Our starting design is a nanobody set against the single-stranded DNA-binding protein of Phascolarctobacterium.

Target sequence: MNNIEVTGRLTKDPEIKYTATGVVVAKFRLAENIYNKKEGKKDAQFHNVVAFGKVAENIGNTLSKGRKIHVSGSVKHSNYLKDEERRTFTEIAVRTFEYCDSKPDTNTTPKPAA

Starting nanobody: QVQLVESGGGLVQAGGSLRLSCAASGSLFGAIGMGWYRQAPGKQRELVAVIRSYGGTNYADSVEGRSTISSDNAKNTVYLQLSSLKPEDTAVYYCNANMQISPFSDDTQDYWGQGTQVTVSS

Modelled complex:
């Protein structure tokens, strides 16, 4: 089983891309707040998050910087060589997400979600 | 791992048509380019057609107007339709996928099929 659950806020608006076959790709970063008990303060952990297809479309249409969501997905580790150096990249591949905050109220806050 | 398997090659008469298929095993979600190359004996491998992110296409001058590249996401398959075939189109045709390591990386890897022979008789 490969399953990860992360709750956090988007650090900026999602970036939307397309594959060669026309599949929508969304990428964004989540800031996860972690309480540092030894120092009595919040720390942040950042997660690189990608989504494909309909989930990516929904992310691009509904999410913006500062939104709080819960992501369920899987961890993907990419190990490869570039210029004879070993490199590793880690990301969360989204399966589903849920809103953890209220939808922005357009009646009192005219700032657009983008 | 992505594995690419070509099919649809064979012997055809000049003026005829073929449809080449490239079925992928594994996800193509990282593909920023998919296409077809060919190599005739004693020559370098050359681009025939490519479909890129956002659905754009590019064709080699030698096949422009007589070829069409397309894809089917549901079947994880890319197609090359060749028409008005000429003896100089005789070659091994290879499927290629240019795969981005991650949407967060500019690095890519190329994956190649084993090739399918197309022979055009005069």
């Amino acid at each position: 089983m490969n399953n990860i659950e992360v709750t956090g806020r988007l650090t900026k608006d999602p970036e939307i891309k397309y594959t060669a076959t026309g599949v929508v790709v969304a990428k964004f970063r989540l800031a996860e707040n972690i309480y540092n008990k030894k120092e009595g303060k919040k720390d942040a952990q950042f997660h690189n998050v990608v989504a494909f297809g309909k989930v990516a479309e929904n992310i691009g249409n509904t999410l913006s910087k500062g939104r709080k969501i819960h992501v369920s997905g899987s961890v993907k580790h990419s190990n490869y060589l570039k210029d004879e150096e070993r490199r590793t990249f880690t990301e969360i591949a989204v399966r589903t997400f849920e809103y953890c905050d209220s939808k922005p109220d357009t009646n009192t806050t005219p700032k657009p979600a983008a | 791992q992505v594995q690419l398997v070509e099919s649809g090659g064979g012997l055809v008469q000049a003026g005829g048509s073929l449809r080449l298929s490239c079925a992928a095993s594994g996800s193509l979600f990282g593909a920023i380019g998919m296409g077809w190359y060919r190599q005739a004996p004693g020559k370098q491998r050359e681009l025939v057609a490519v479909i890129r992110s956002y659905g754009g296409t590019n064709y080699a001058d030698s096949v422009e107007g007589r070829s069409t590249i397309s894809s089917d996401n549901a079947k994880n398959t890319v197609y090359l339709q060749l028409s008005s075939l000429k003896p100089e189109d005789t070659a091994v045709y290879y499927c290629n996928a240019n795969m981005q390591i991650s949407p967060f990386s500019d690095d890519t890897q190329d994956y190649w099929g084993q090739g399918t022979q197309v022979t055009v008789s005069s």

Every structure and binding effect here is predicted by a model, and none is an experimental finding. Residues are numbered sequentially along each chain, not by an antibody scheme.

The nanobody lays CDR3 across the target's strands, where its I101, S102, P103, F104 and D107 make contact. Its A31 in CDR1, S53 in CDR2 and framework residues S71 and N73 gather around target Y18 to T21, where a strand runs into a loop. Binder F29 rests against target V23 and F52. Each mutant is made from the best design so far, the incumbent, and judged against it.

What does F104K do, given that this binder phenylalanine lies against target K27, F28, N48, V49, V50 and F89?

Result: The modelled interface deteriorates sharply, and the nanobody can no longer be placed reliably. A charged, flexible chain is probably a poor substitute for a ring on this largely nonpolar patch.

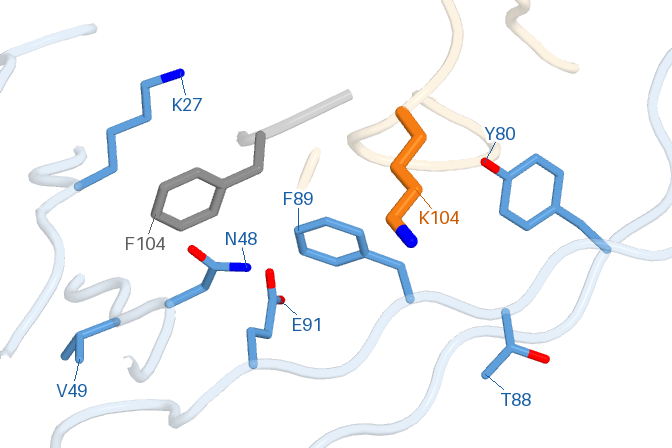
F104K is overlaid on the earlier pose, with the old side chain gray, the new one orange and target residues, including K27, V49 and F89, blue. Here and below, any dashes link polar atoms that lie close in one sampled model; some don't hold up in repeat predictions, and the text doesn't count them.

What about F104Y together with D107S? The first adds a hydroxyl to that ring. The second replaces an aspartate that hydrogen-bonds to target Y80 and forms a salt bridge with target K82.

Result: Again the modelled interface deteriorates greatly. No dependable pose emerges. Burying a hydroxyl and losing a charge pair could both be costly, but this mutant cannot separate them.

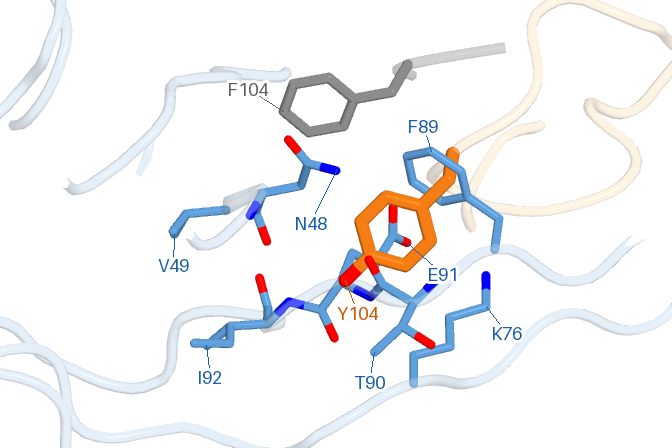
F104Y is overlaid on the earlier pose near target N48, V49, F89 and E91.

Suppose we reverse the charge beside target Y80 and K82 with D107R. What follows?

Result: The modelled interface deteriorates badly, leaving the binding geometry uncertain. An arginine here would plausibly be repelled by target K82 and nearby R87.

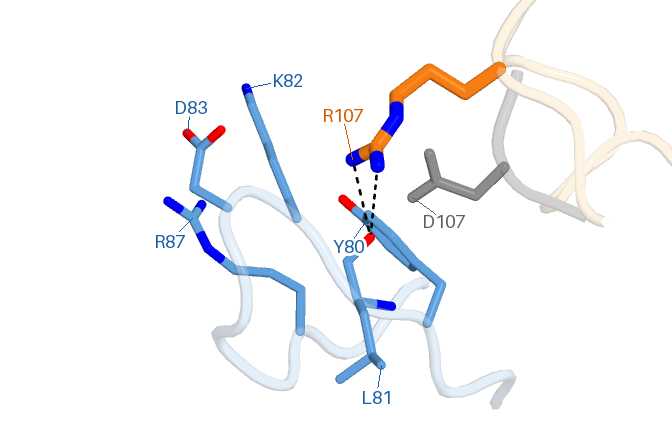
D107R is shown with target Y80, K82 and R87.

Binder R52, in CDR2, only grazes target T19 and A20. How does R52F fare?

Result: There is a large deterioration in the modelled interface, with no trustworthy placement. The arginine's faint contacts do not explain a loss of this size.

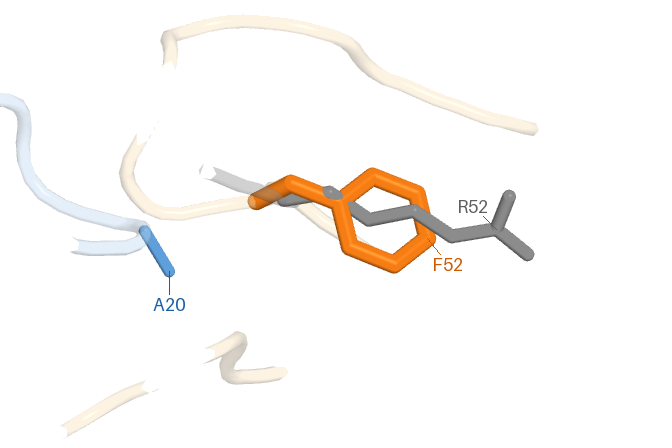
R52F is overlaid on the earlier pose beside target A20.

Binder A31 shares a backbone-to-backbone hydrogen bond with target A20. What happens when A31M lengthens its side chain?

Result: The modelled interface deteriorates severely and the pose becomes unreliable. Methionine may hinder the close approach that the backbones need.

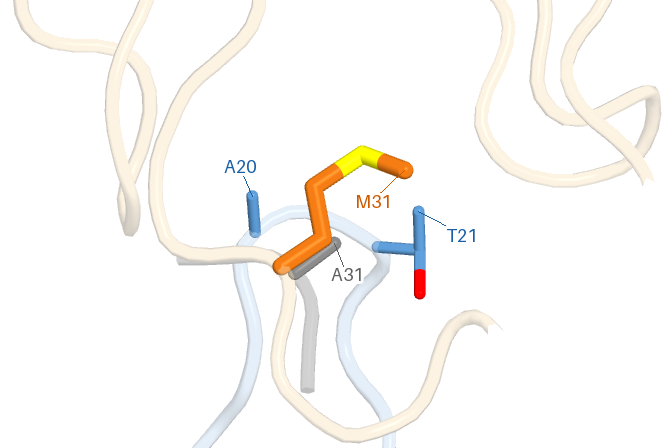
A31M appears next to target A20 and T21.

What does D107S do alone, replacing the partner of target Y80 and K82 while binder F104 stays?

Result: The modelled interface deteriorates, again without a clear pose. Losing the negative charge is the likely cause. The fall is smaller than with F104Y included, suggesting that the tyrosine does harm of its own.

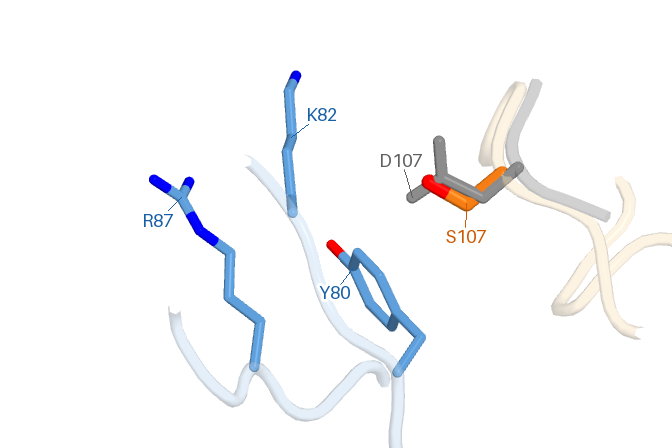
D107S is shown among target Y80, K82 and R87.

Binder Y54, in CDR2, has no persistent contact with the target. What should we expect from Y54K?

Result: The modelled interface improves, and this mutant becomes the incumbent. The lysine finds no lasting partner either, so the contacts leave the gain unexplained.

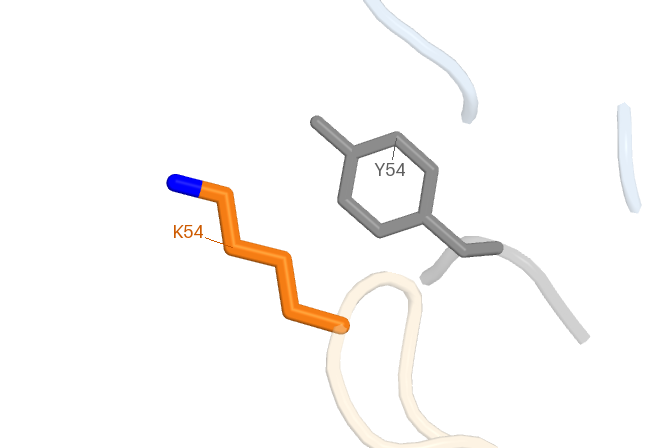
Y54K is shown with the old binder overlaid on the new pose and no target residue near enough to draw.

How does the small, polar substitution A31S fare where the binder's backbone bonds to target A20?

Result: The modelled interface deteriorates steeply, and no pose is convincing. Since serine and methionine both do poorly, bulk alone is an unlikely explanation. The site may need a residue that is both small and nonpolar.

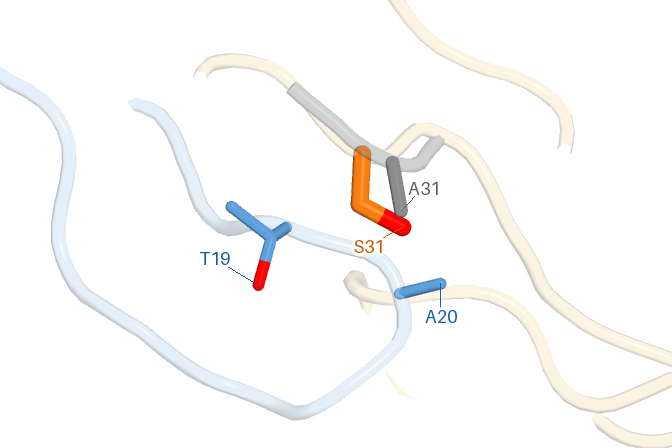
A31S is overlaid on the earlier pose by target T19 and A20.

Binder S102 leans on target F89 and hydrogen-bonds to target E91. What does the extra methyl of S102T bring?

Result: The modelled interface deteriorates. Threonine keeps those contacts, but binder P103 loses its backbone bond to target K17 and its packing against K27, while binder F104 parts from target F28. The branched side chain may shift its neighbours in the loop.

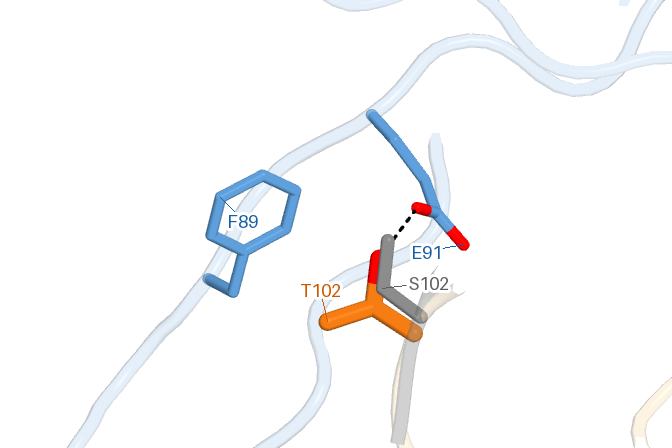
S102T is drawn with target F89 and E91.

Binder L28, in CDR1, just brushes target T19. Does L28I make a difference?

Result: The modelled interface is essentially unchanged, and the incumbent keeps leucine. Isoleucine makes no consistent contact, as might be expected at a peripheral position.

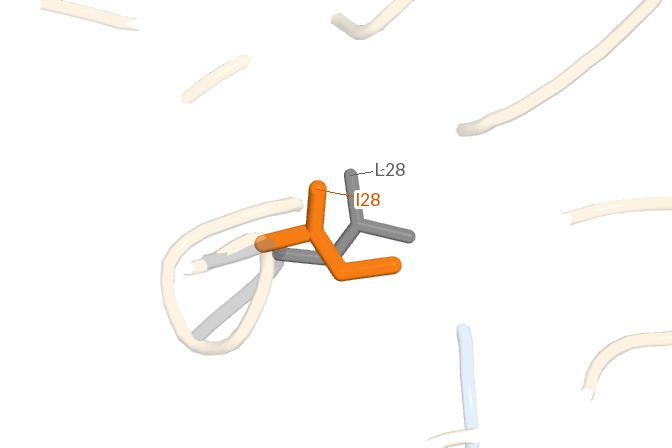
L28I is shown with no target residue close enough to draw.

What if K54Y restores tyrosine at that noncontacting position while P103A changes CDR3? The proline lies against target V25, K27 and V50, and its backbone bonds to target K17 and K27.

Result: The modelled interface improves greatly, giving a new incumbent. Binder Y54 still has no stable partner. A103 touches target V50 and makes backbone hydrogen bonds to target K27 and E91. Binder I101 gains a backbone bond to target K76, binder S105 bonds to target Y80, and binder F104 trades target F28 and V50 for E91.

This design differs from the start only by P103A, so that mutation earns the credit. Alanine has the backbone NH that proline lacks, which probably permits the bond to target E91 and lets the loop resettle.

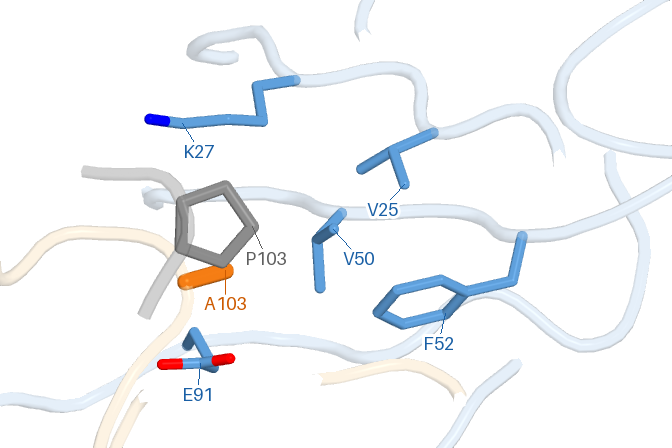
P103A is shown with target V25, K27, V50 and E91.

Binder F29 rests on target V23 and F52, while binder S102 engages target F89 and E91. What comes of combining F29Y with S102G?

Result: The modelled interface deteriorates markedly. Tyrosine retains the ring's contacts, but glycine only skims target K76, F89 and E91. Binder N73 loses a hydrogen bond to target T21 and binder I101 its backbone bond to target S78, although binder F104 regains target F28. The missing serine side chain is a plausible cause, but neither mutation is tested alone.

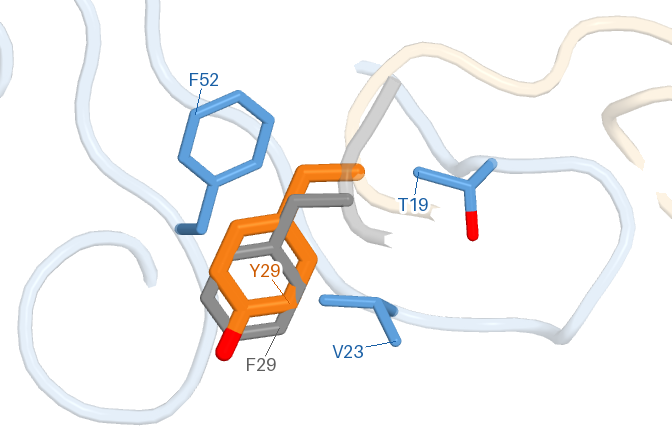
F29Y appears with target T19, V23 and F52.

In the incumbent, binder S53 sits against target T19. How does the larger, nonpolar side chain of S53I do?

Result: The modelled interface deteriorates heavily, even though isoleucine reaches both target T19 and A20. The contacts give no clear reason, though a bulky group may fit poorly beside this loop.

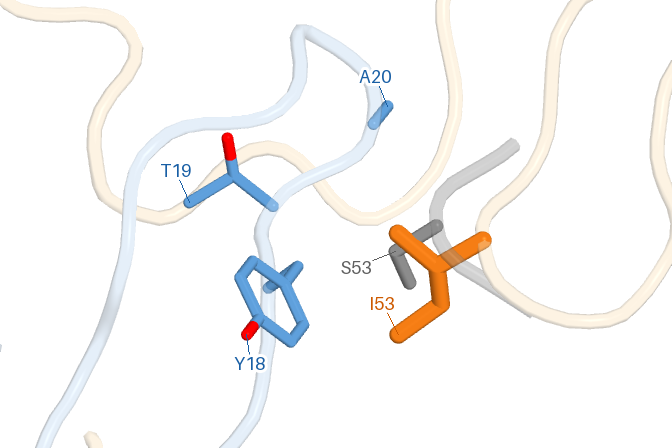
S53I is drawn beside target Y18, T19 and A20.

Binder D107 now forms salt bridges with target K82 and R87, besides bonding to target Y80. What does D107S do in this setting?

Result: This time the deterioration of the modelled interface is large. Serine still touches target Y80, and binder A103 gains contact with target K27, but the hydrogen bond and salt bridges at 107 vanish. The carboxylate appears to secure this end of CDR3.

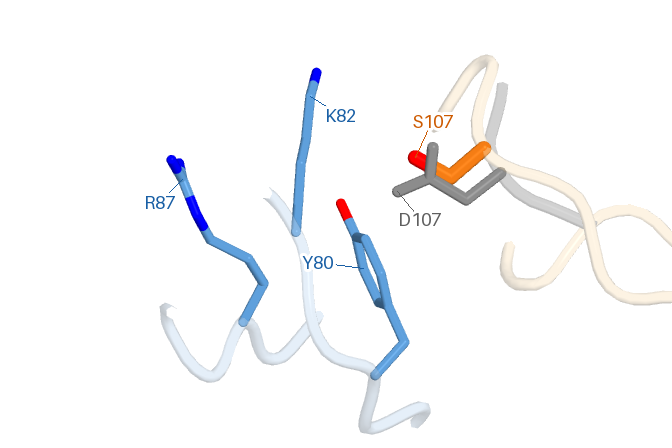
D107S is shown against target Y80, K82 and R87.

What happens with S53W plus A103E? The serine touches target T19, while the alanine meets target V50 and bonds through its backbone to target K27 and E91.

Result: The modelled interface deteriorates drastically, with no credible placement. Tryptophan may crowd the target loop and glutamate may repel target E91, but we cannot apportion the blame.

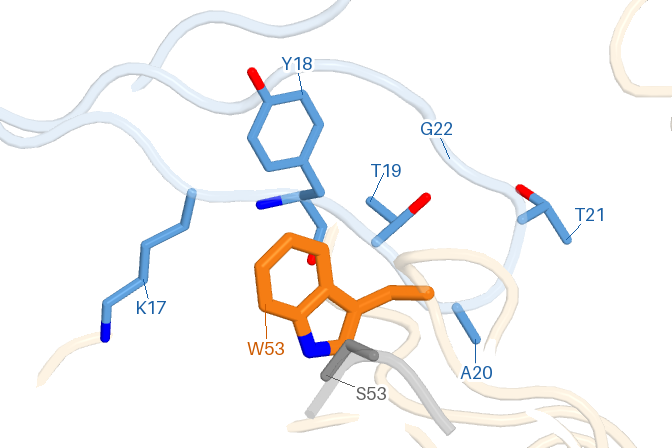
S53W is overlaid on the earlier pose along target K17 to G22.

Binder I51, in CDR2, scarcely reaches target A20. What follows from moving its branch point with I51L?

Result: The modelled interface improves, and I51L joins P103A in the incumbent. Leucine settles against target A20, probably because its shape brings a methyl group closer to that small nonpolar side chain.

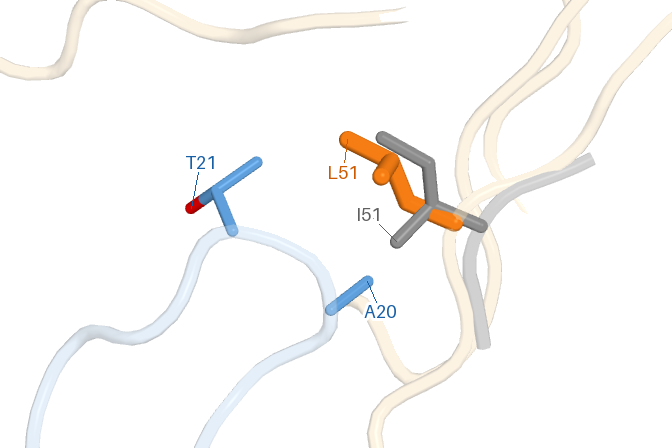
I51L appears beside target A20 and T21.

D107E keeps the binder's charge and adds a methylene. How does it compare with aspartate, which engages target Y80, K82 and R87?

Result: The modelled interface deteriorates. Glutamate still lies against target Y80 and pairs with K82, but loses the Y80 hydrogen bond and the R87 salt bridge. Binder I101 also loses its backbone bond to target K76, and binder F104 its contact with target F89. Length seems to matter as well as charge.

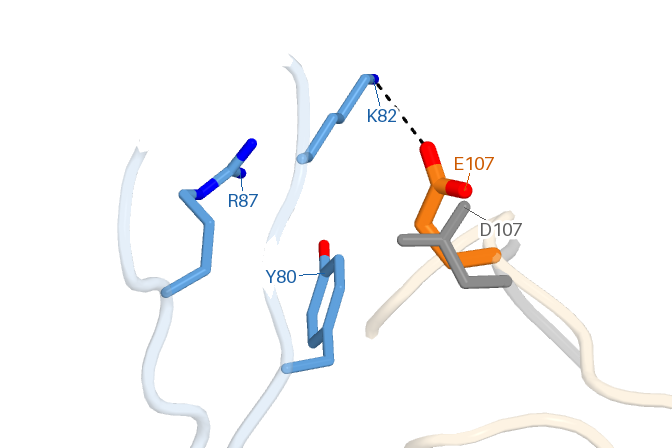
D107E is drawn with target Y80, K82 and R87.

The best design overall carries I51L and P103A. Its modelled interface is greatly improved over the start and is predicted with confidence.

Final nanobody: QVQLVESGGGLVQAGGSLRLSCAASGSLFGAIGMGWYRQAPGKQRELVAVLRSYGGTNYADSVEGRSTISSDNAKNTVYLQLSSLKPEDTAVYYCNANMQISAFSDDTQDYWGQGTQVTVSS

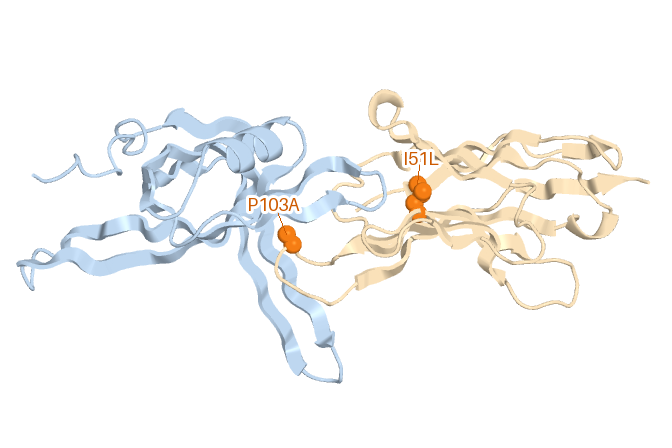
The final complex shows the target in pale blue and the binder in pale orange, with the I51L and P103A side chains as orange spheres.

So what does this target want from a binder? The predictions favor a CDR3 whose backbone can hydrogen-bond to target K27, K76, S78 and E91, with alanine in preference to proline at binder position 103. They favor phenylalanine at 104 for the patch around target V49 and F89, serine at 102 for target E91, and aspartate at 107 for target Y80, K82 and R87. Around the target's A20 and T21 loop, they favor binder alanine at 31, serine at 53 and leucine at 51. Binder F29, S71 and N73 supply further contacts, though none is varied alone.

The changes to avoid, on these predictions, are a charge or probably a hydroxyl at binder position 104, branching at 102, bulk at 53, and a larger or more polar residue at 31. At 107, removing the charge, reversing it or holding it farther out all carry a predicted cost. Binder R52 is also best kept, although its contacts do not reveal why.